The bacterial DNA-binding protein HU poses a mixed chemical problem. Its site combines strands rich in arginine and lysine with a patch of phenylalanines and aliphatic side chains, so a binder faces positive charge and oily surface side by side.

The target sequence: MANKTDLVNSVAEKAELSKKDAAKAVEALFETIQENLSKGEKVQLIGFGNFEVRERAARKGRNPRTKEEIDIPASKVPAFKPGKALKDAVK

The starting design, a helical minibinder of 86 residues: SHPLIREMDRLIRRIEAELESPSDRSGEFVLRVDRESDRIQREVDRIAYATDDIDLIRRLDRRYADLTIAAAFLTIQAILRARANQ

The predicted pose of the binder on its target:
Amino acid sequence: MANKTDLVNSVAEKAELSKKDAAKAVEALFETIQENLSKGEKVQLIGFGNFEVRERAARKGRNPRTKEEIDIPASKVPAFKPGKALKDAVK
Amino acid sequence: SHPLIREMDRLIRRIEAELESPSDRSGEFVLRVDRESDRIQREVDRIAYATDDIDLIRRLDRRYADLTIAAAFLTIQAILRARANQ
Repeated sequence: MANKTDLVNSVAEKAELSKKDAAKAVEALFETIQENLSKGEKVQLIGFGNFEVRERAARKGRNPRTKEEIDIPASKVPAFKPGKALKDAVK
Repeated sequence: SHPLIREMDRLIRRIEAELESPSDRSGEFVLRVDRESDRIQREVDRIAYATDDIDLIRRLDRRYADLTIAAAFLTIQAILRARANQ
């Protein structure tokens, strides 16, 4: 069974770290991914998959009740796409 | 709430259940989640370009981000389980 605790345990064993240090490494990894995505930067993890940011441009809209023009802001939306190696591994 | 948000909520709950109690068919579920995430992404974009309701757009985007995070954890778990069987 592999959950967050199992991930930390596996990292500790493979990297020869204490469970405490492995937990810090795992948390740092996800924090780094989040930081890059908040900047709009793609994170490519070869052999695993890609974290990407998709954007929708700002545009004009119209308030349906007042008929006044409104500004609809741009959006940045994260996406994750698993890579070929993952898809092959789960077959 | 909007039907697409309810759909994302249901998918997230299924992902969370799988993370807590992985089934023998976890690999098939990962592939299904990837396929459904792509479809949902296209629907979120379609709605976001078709509506001037800023609050709806923001709620759709936030929920899709939540789905993306859940899917990433599911993917990590699937890799670890596959490698444990080698």

All structures and outcomes here are computed predictions, untested by experiment. Each design makes swaps in the reference, the best binder so far, which at first is the starting design.

## Design 1: Q77V

Binder Q77, on helix 3, has no steady contact with the target. Q77V is expected to leave the complex about as strong as before. The valine finds no partner either, and although binder D34 loses its salt bridge to target K81, the reference stands.

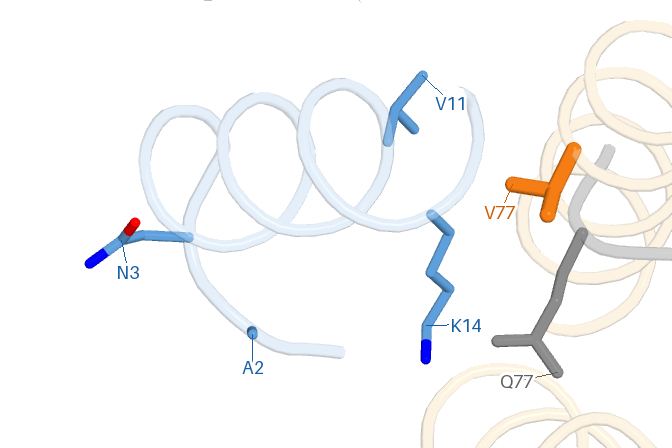
Q77V, with the old side chain gray, the new one orange, and target A2, N3, V11 and K14 blue. The close-ups each come from a single predicted structure, whose polar contacts are dashed; some don't hold up in repeat predictions, and the text doesn't count them.

## Design 2: R25N and G27A

Binder R25 sits in a loop without a steady partner, while G27 on helix 2 grazes target V90. With both swaps, the binder is predicted to grip about the same, and neither is kept. A27 now rests against V90, but binder L31 lets go of it, so one contact may simply replace another.

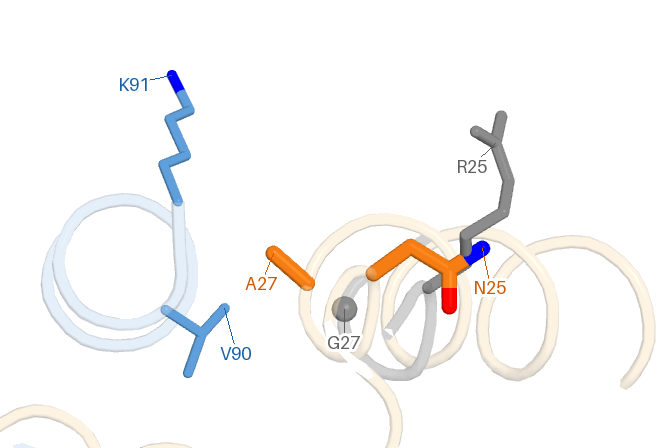
G27A and R25N with target V90 and K91.

## Design 3: I57W and T68A

On binder helix 3, I57 brushes target R56, R59, I72 and S75, while T68 lies against target P78, A79 and F80 and hydrogen-bonds to the P78 backbone. This variant is predicted to bind far more loosely than the reference. It cannot be placed reliably, so crowding by the tryptophan and loss of the threonine's contacts both remain possible causes.

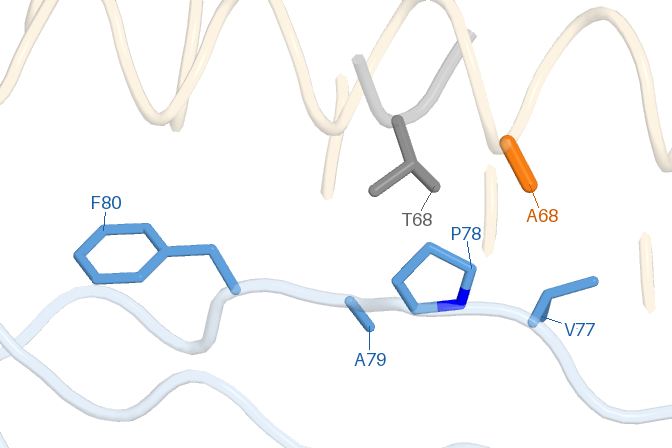
T68A with target V77, P78, A79 and F80.

## Design 4: D34A and D52S

Binder D34, on helix 2, pairs with target K81 and K87. The binder's loop residue D52 pairs with target R59 and touches G61, R62 and I72. After both swaps, the computed affinity is about the same, and the reference stays. The salt bridges go, but A34 still touches target P82 and S52 keeps a hydrogen bond to the R62 backbone. These charge pairs probably contribute little net binding.

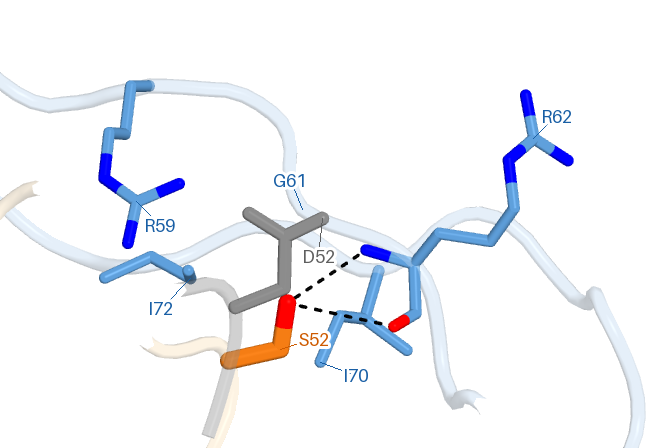
D52S with target R59, G61, R62 and I72.

## Design 5: V44E and Y49W

From binder helix 2, V44 just reaches target R56 and Y49 leans on it. Carrying both swaps, the modelled complex appears less stable than the reference. No dependable pose emerges, so contacts cannot tell us which swap is responsible.

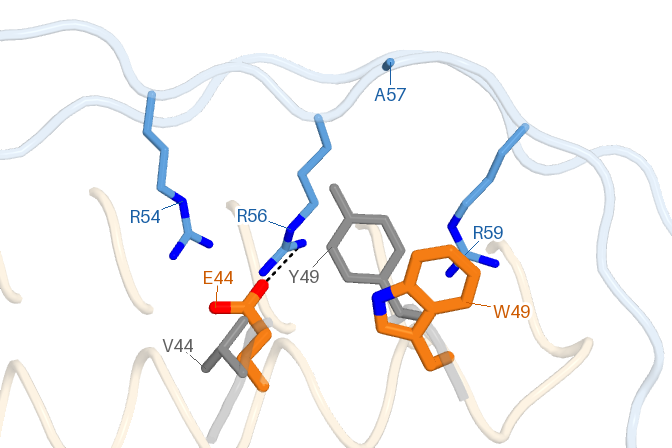
Y49W and V44E with target R54, R56, A57 and R59.

## Design 6: A48Y and I54H

Binder A48, on helix 2, touches target R56 and hydrogen-bonds through its backbone to R59. Binder I54, on helix 3, lies against target I72 and P73. The pair of swaps is predicted to be strongly unfavorable. The binding geometry becomes uncertain; perhaps tyrosine is too large here, or histidine too polar for its neighbors.

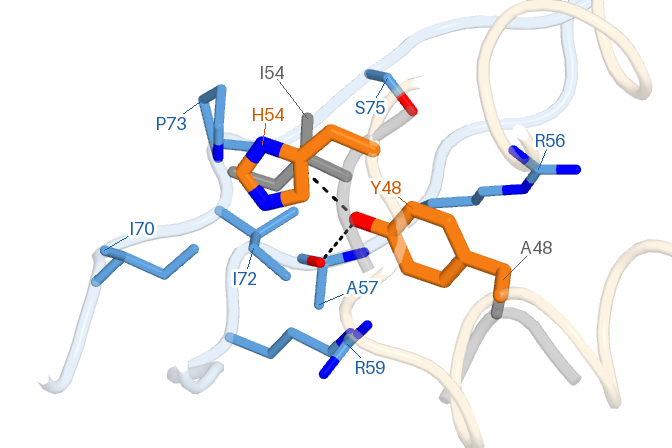
A48Y and I54H with target R56, R59, I72 and P73.

## Design 7: P22I and D61Y

The binder's loop residue P22 has no steady partner, whereas D61 on helix 3 forms a salt bridge with target R56, hydrogen-bonds to S75 and touches V77. These swaps are expected to weaken the complex greatly. With no trustworthy pose, either an altered loop or the missing carboxylate could be the cause.

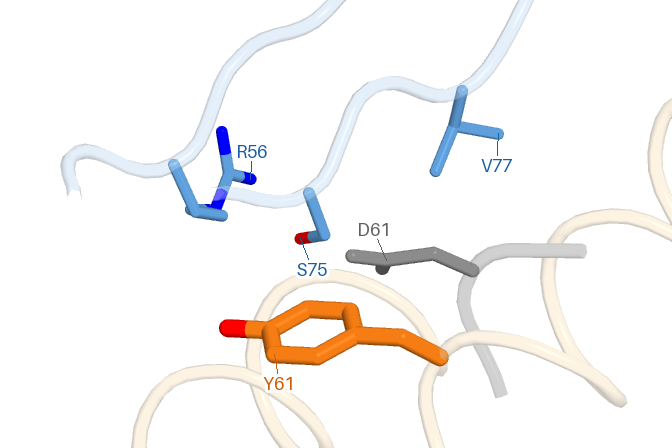
D61Y with target R56, S75 and V77.

## Design 8: D61Y

Here binder D61, the partner of target R56, S75 and V77, changes alone. With D61Y, the binder is predicted to grip far worse. Again there is no reliable placement, and this swap is enough to account for design 7. Probably a bulky, neutral ring cannot replace a small carboxylate that serves both an arginine and a serine.

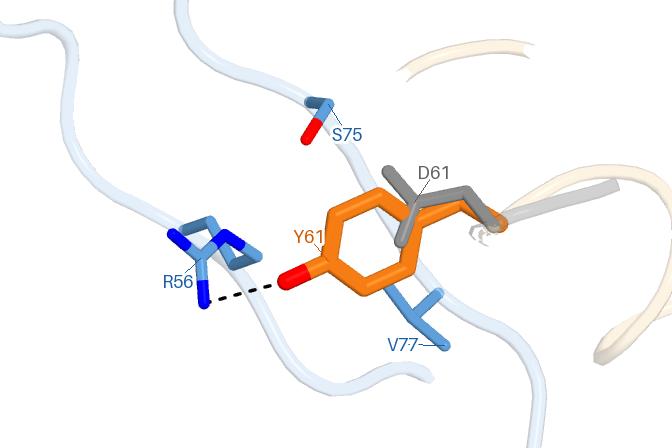
The single swap D61Y with target R56, S75 and V77.

## Design 9: D38E

Binder D38, on helix 2, forms a salt bridge with target K81. Predicted binding for D38E is on par with the reference, which stays. The longer acid only skims K81, and binder D34 also loses its bridge there, again suggesting that pairing with this lysine adds little.

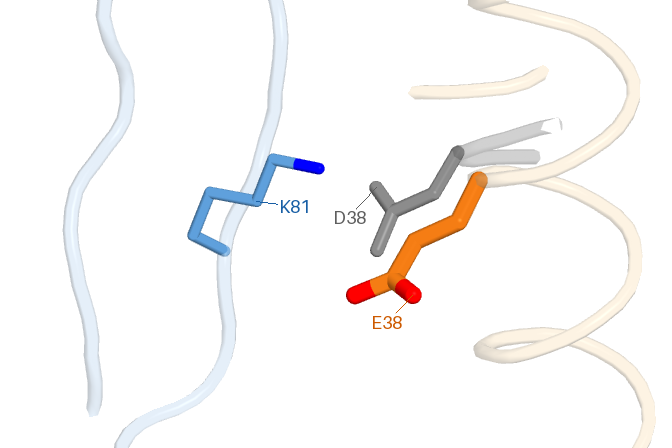
D38E with target K81.

## Design 10: D34E and Y49T

Binder D34 pairs with target K81 and K87, and binder Y49 rests on target R56. After these swaps, the modelled affinity is essentially unchanged, and neither is kept. E34 retains only the contact with target P82, while T49 hydrogen-bonds through its backbone to target R59. Neither original side chain seems essential.

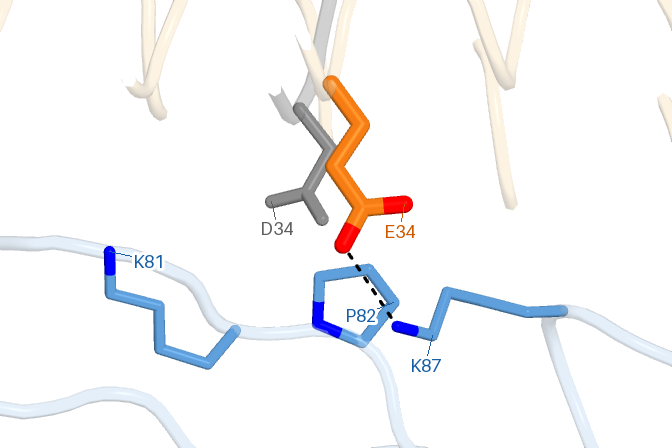
D34E with target K81, P82 and K87.

## Design 11: I57Y and D61I

Binder I57 lightly touches target R56, R59, I72 and S75, a helical turn from where D61 holds R56 and S75. Carrying both swaps, the predicted complex appears far less stable than the reference. The pose is unresolved. The result fits a need for aspartate at 61, although the tyrosine may also contribute.

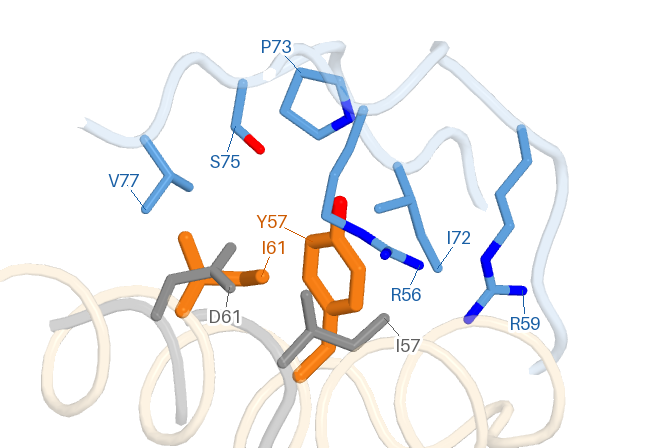
I57Y and D61I with target R56, R59, I72, S75 and V77.

## Design 12: G27A and Q41W

On binder helix 2, G27 grazes target V90 and Q41 lies against target R54. Together the swaps are predicted to be strongly favorable, and this design becomes the reference. A27 settles on V90, while W41 spans target R54 and V77. An indole can lie along an arginine and cover a valine at once, which may help. G27A brought no gain alongside R25N in design 2, but neither design isolates a single swap.

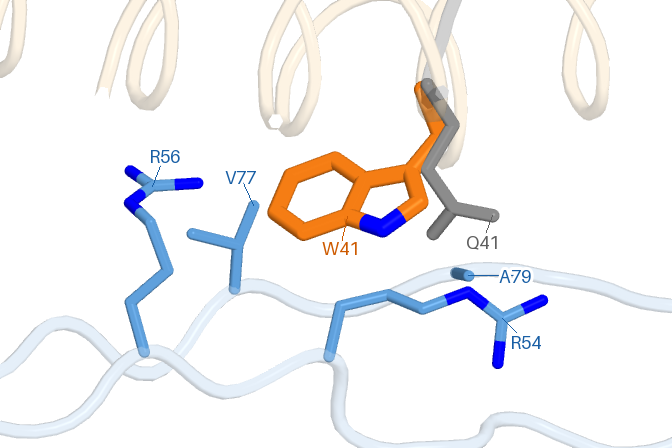
Q41W with target R54, R56, V77 and A79.

## Design 13: D45E and A48Q

Binder D45 and A48, on helix 2, both touch target R56, with D45 forming a salt bridge. The swaps are expected to weaken the complex relative to the new reference. Q48 gains a hydrogen bond to R56, but E45 has no lasting target contact. Trading a charge pair for a neutral hydrogen bond may be a poor exchange here.

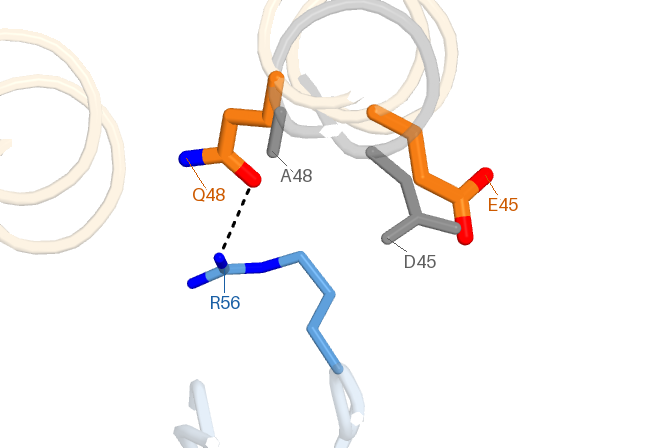
A48Q and D45E with target R56.

## Design 14: I69F

Binder I69, on helix 3, touches only target M1. With I69F, the binder is predicted to grip better, and the swap joins the reference. The ring reaches target F30, I33, F51 and P78, and neighboring binder T68 regains its hydrogen bond to the P78 backbone. The likely benefit is fuller burial of this aromatic patch.

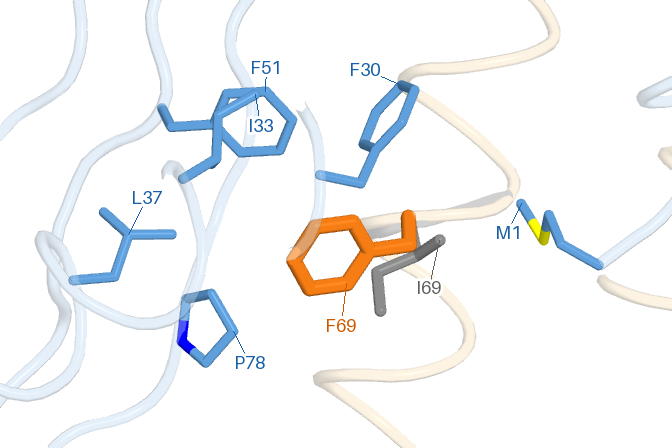
I69F with target M1, F30, I33, F51 and P78.

## Design 15: W41E and F69M

Binder W41 covers target R54 and V77, and binder F69 sits among target F30, I33, F51 and P78. This variant is computed to bind far more loosely than the reference. E41 makes salt bridges with target R54 and K81 but leaves V77, while M69 keeps only F30 and F51. The new charge pairs apparently cannot make up for losing both rings.

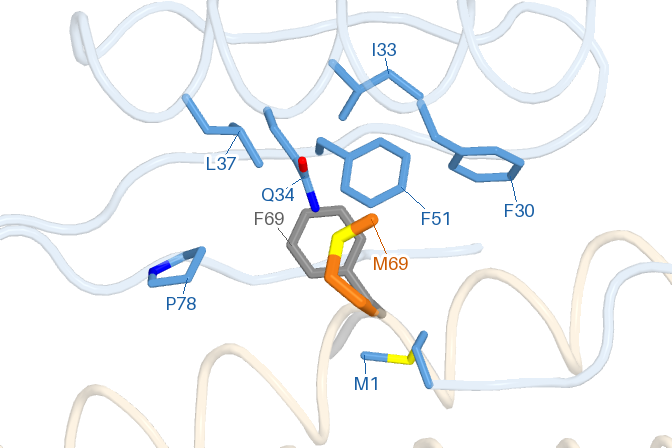
F69M with target F30, I33, F51 and P78.

## Design 16: D38Y and A72I

Binder D38 pairs with target K81, and A72 on binder helix 3 nestles against target F51 and F80. After these swaps, the predicted affinity is much lower. Y38 has no steady partner; I72 adds target F30, but binder F69 loses F51. The isoleucine may crowd that ring, though its effect cannot be separated from the tyrosine's.

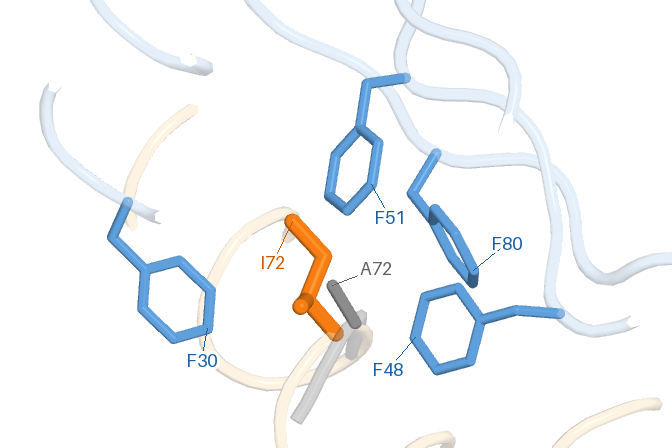
A72I with target F30, F48, F51 and F80.

## Design 17: V30A and F73M

Binder V30, on helix 2, touches target P82 and L86, while F73, on helix 3, touches target K4, L7 and F30. Carrying both swaps, the modelled complex appears more stable, and this design becomes the reference. A30 keeps only L86 and M73 only F30, yet binder L19 and P22 now reach the target around T5 and D6, including a backbone hydrogen bond from L19 to D6. Less bulk may let that part of the binder settle closer.

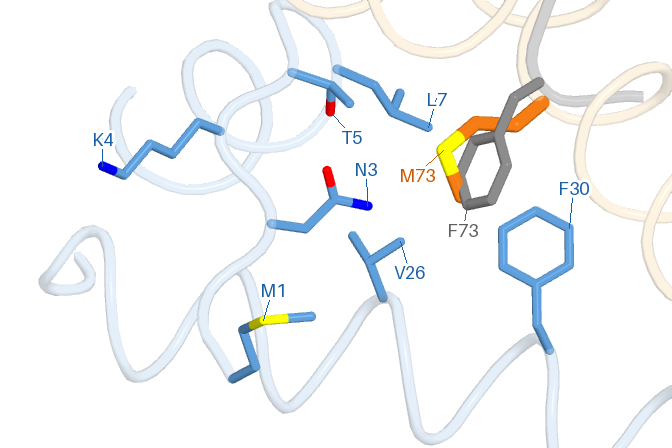
F73M with target K4, T5, L7 and F30.

## Design 18: D45A and T75F

Binder D45 pairs with target R56, and T75 on binder helix 3 touches target F80 and L86. The combination is predicted to be unfavorable. F75 adds target P82, K87 and V90, but A45 makes no steady contact, and binder L19 and P22 lose their hold. Either the missing salt bridge or a shift forced by the ring could outweigh the extra packing.

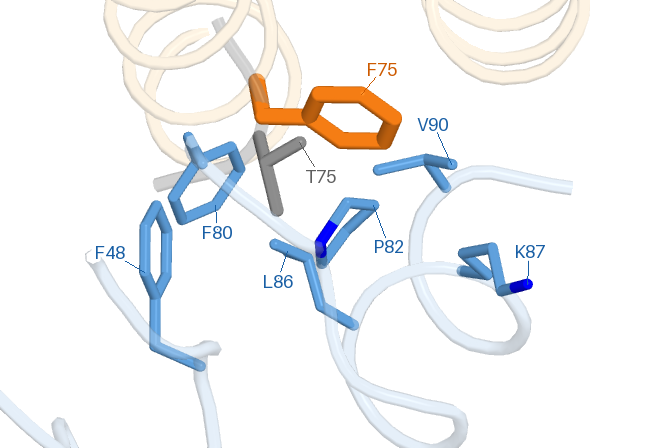
T75F with target F80, P82, L86, K87 and V90.

## What HU wants from a binder

The best overall is design 17, which carries G27A, V30A, Q41W, I69F and F73M and is predicted to bind far better than the start.

Its sequence: SHPLIREMDRLIRRIEAELESPSDRSAEFALRVDRESDRIWREVDRIAYATDDIDLIRRLDRRYADLTFAAAMLTIQAILRARANQ

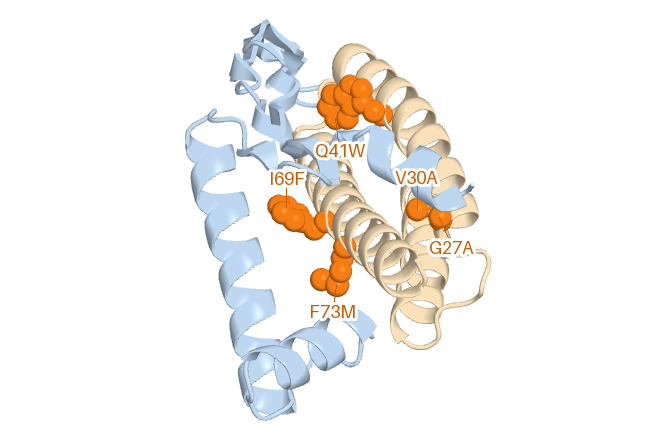
The whole final complex, with the target pale blue, the binder pale orange, and side chains that differ from the start as orange spheres.

The predictions favor a binder whose helix 3 covers the target's nonpolar patch. The clearest preference there is phenylalanine at binder position 69, against target F30, I33, F51 and P78, with binder T68, A72, T75, I76 and I79 continuing the packing. On helix 2, they favor tryptophan at 41, across target R54 and V77, together with alanine at 27. Alanine at 30 and methionine at 73 are likewise supported as a pair.

Among the charges, the predictions favor short acids around target R56: aspartate at binder position 61 and, less certainly, at 45. The salt bridges from binder positions 34 and 52 look dispensable, and 38 tolerates glutamate.

Tyrosine at binder position 61 is the clearest thing to avoid. Added bulk at 48, 57, 72 or 75 is also suspect, though that evidence comes only from paired swaps. The predictions reward a large side chain only at selected positions, and touching more of the target does not by itself improve a design.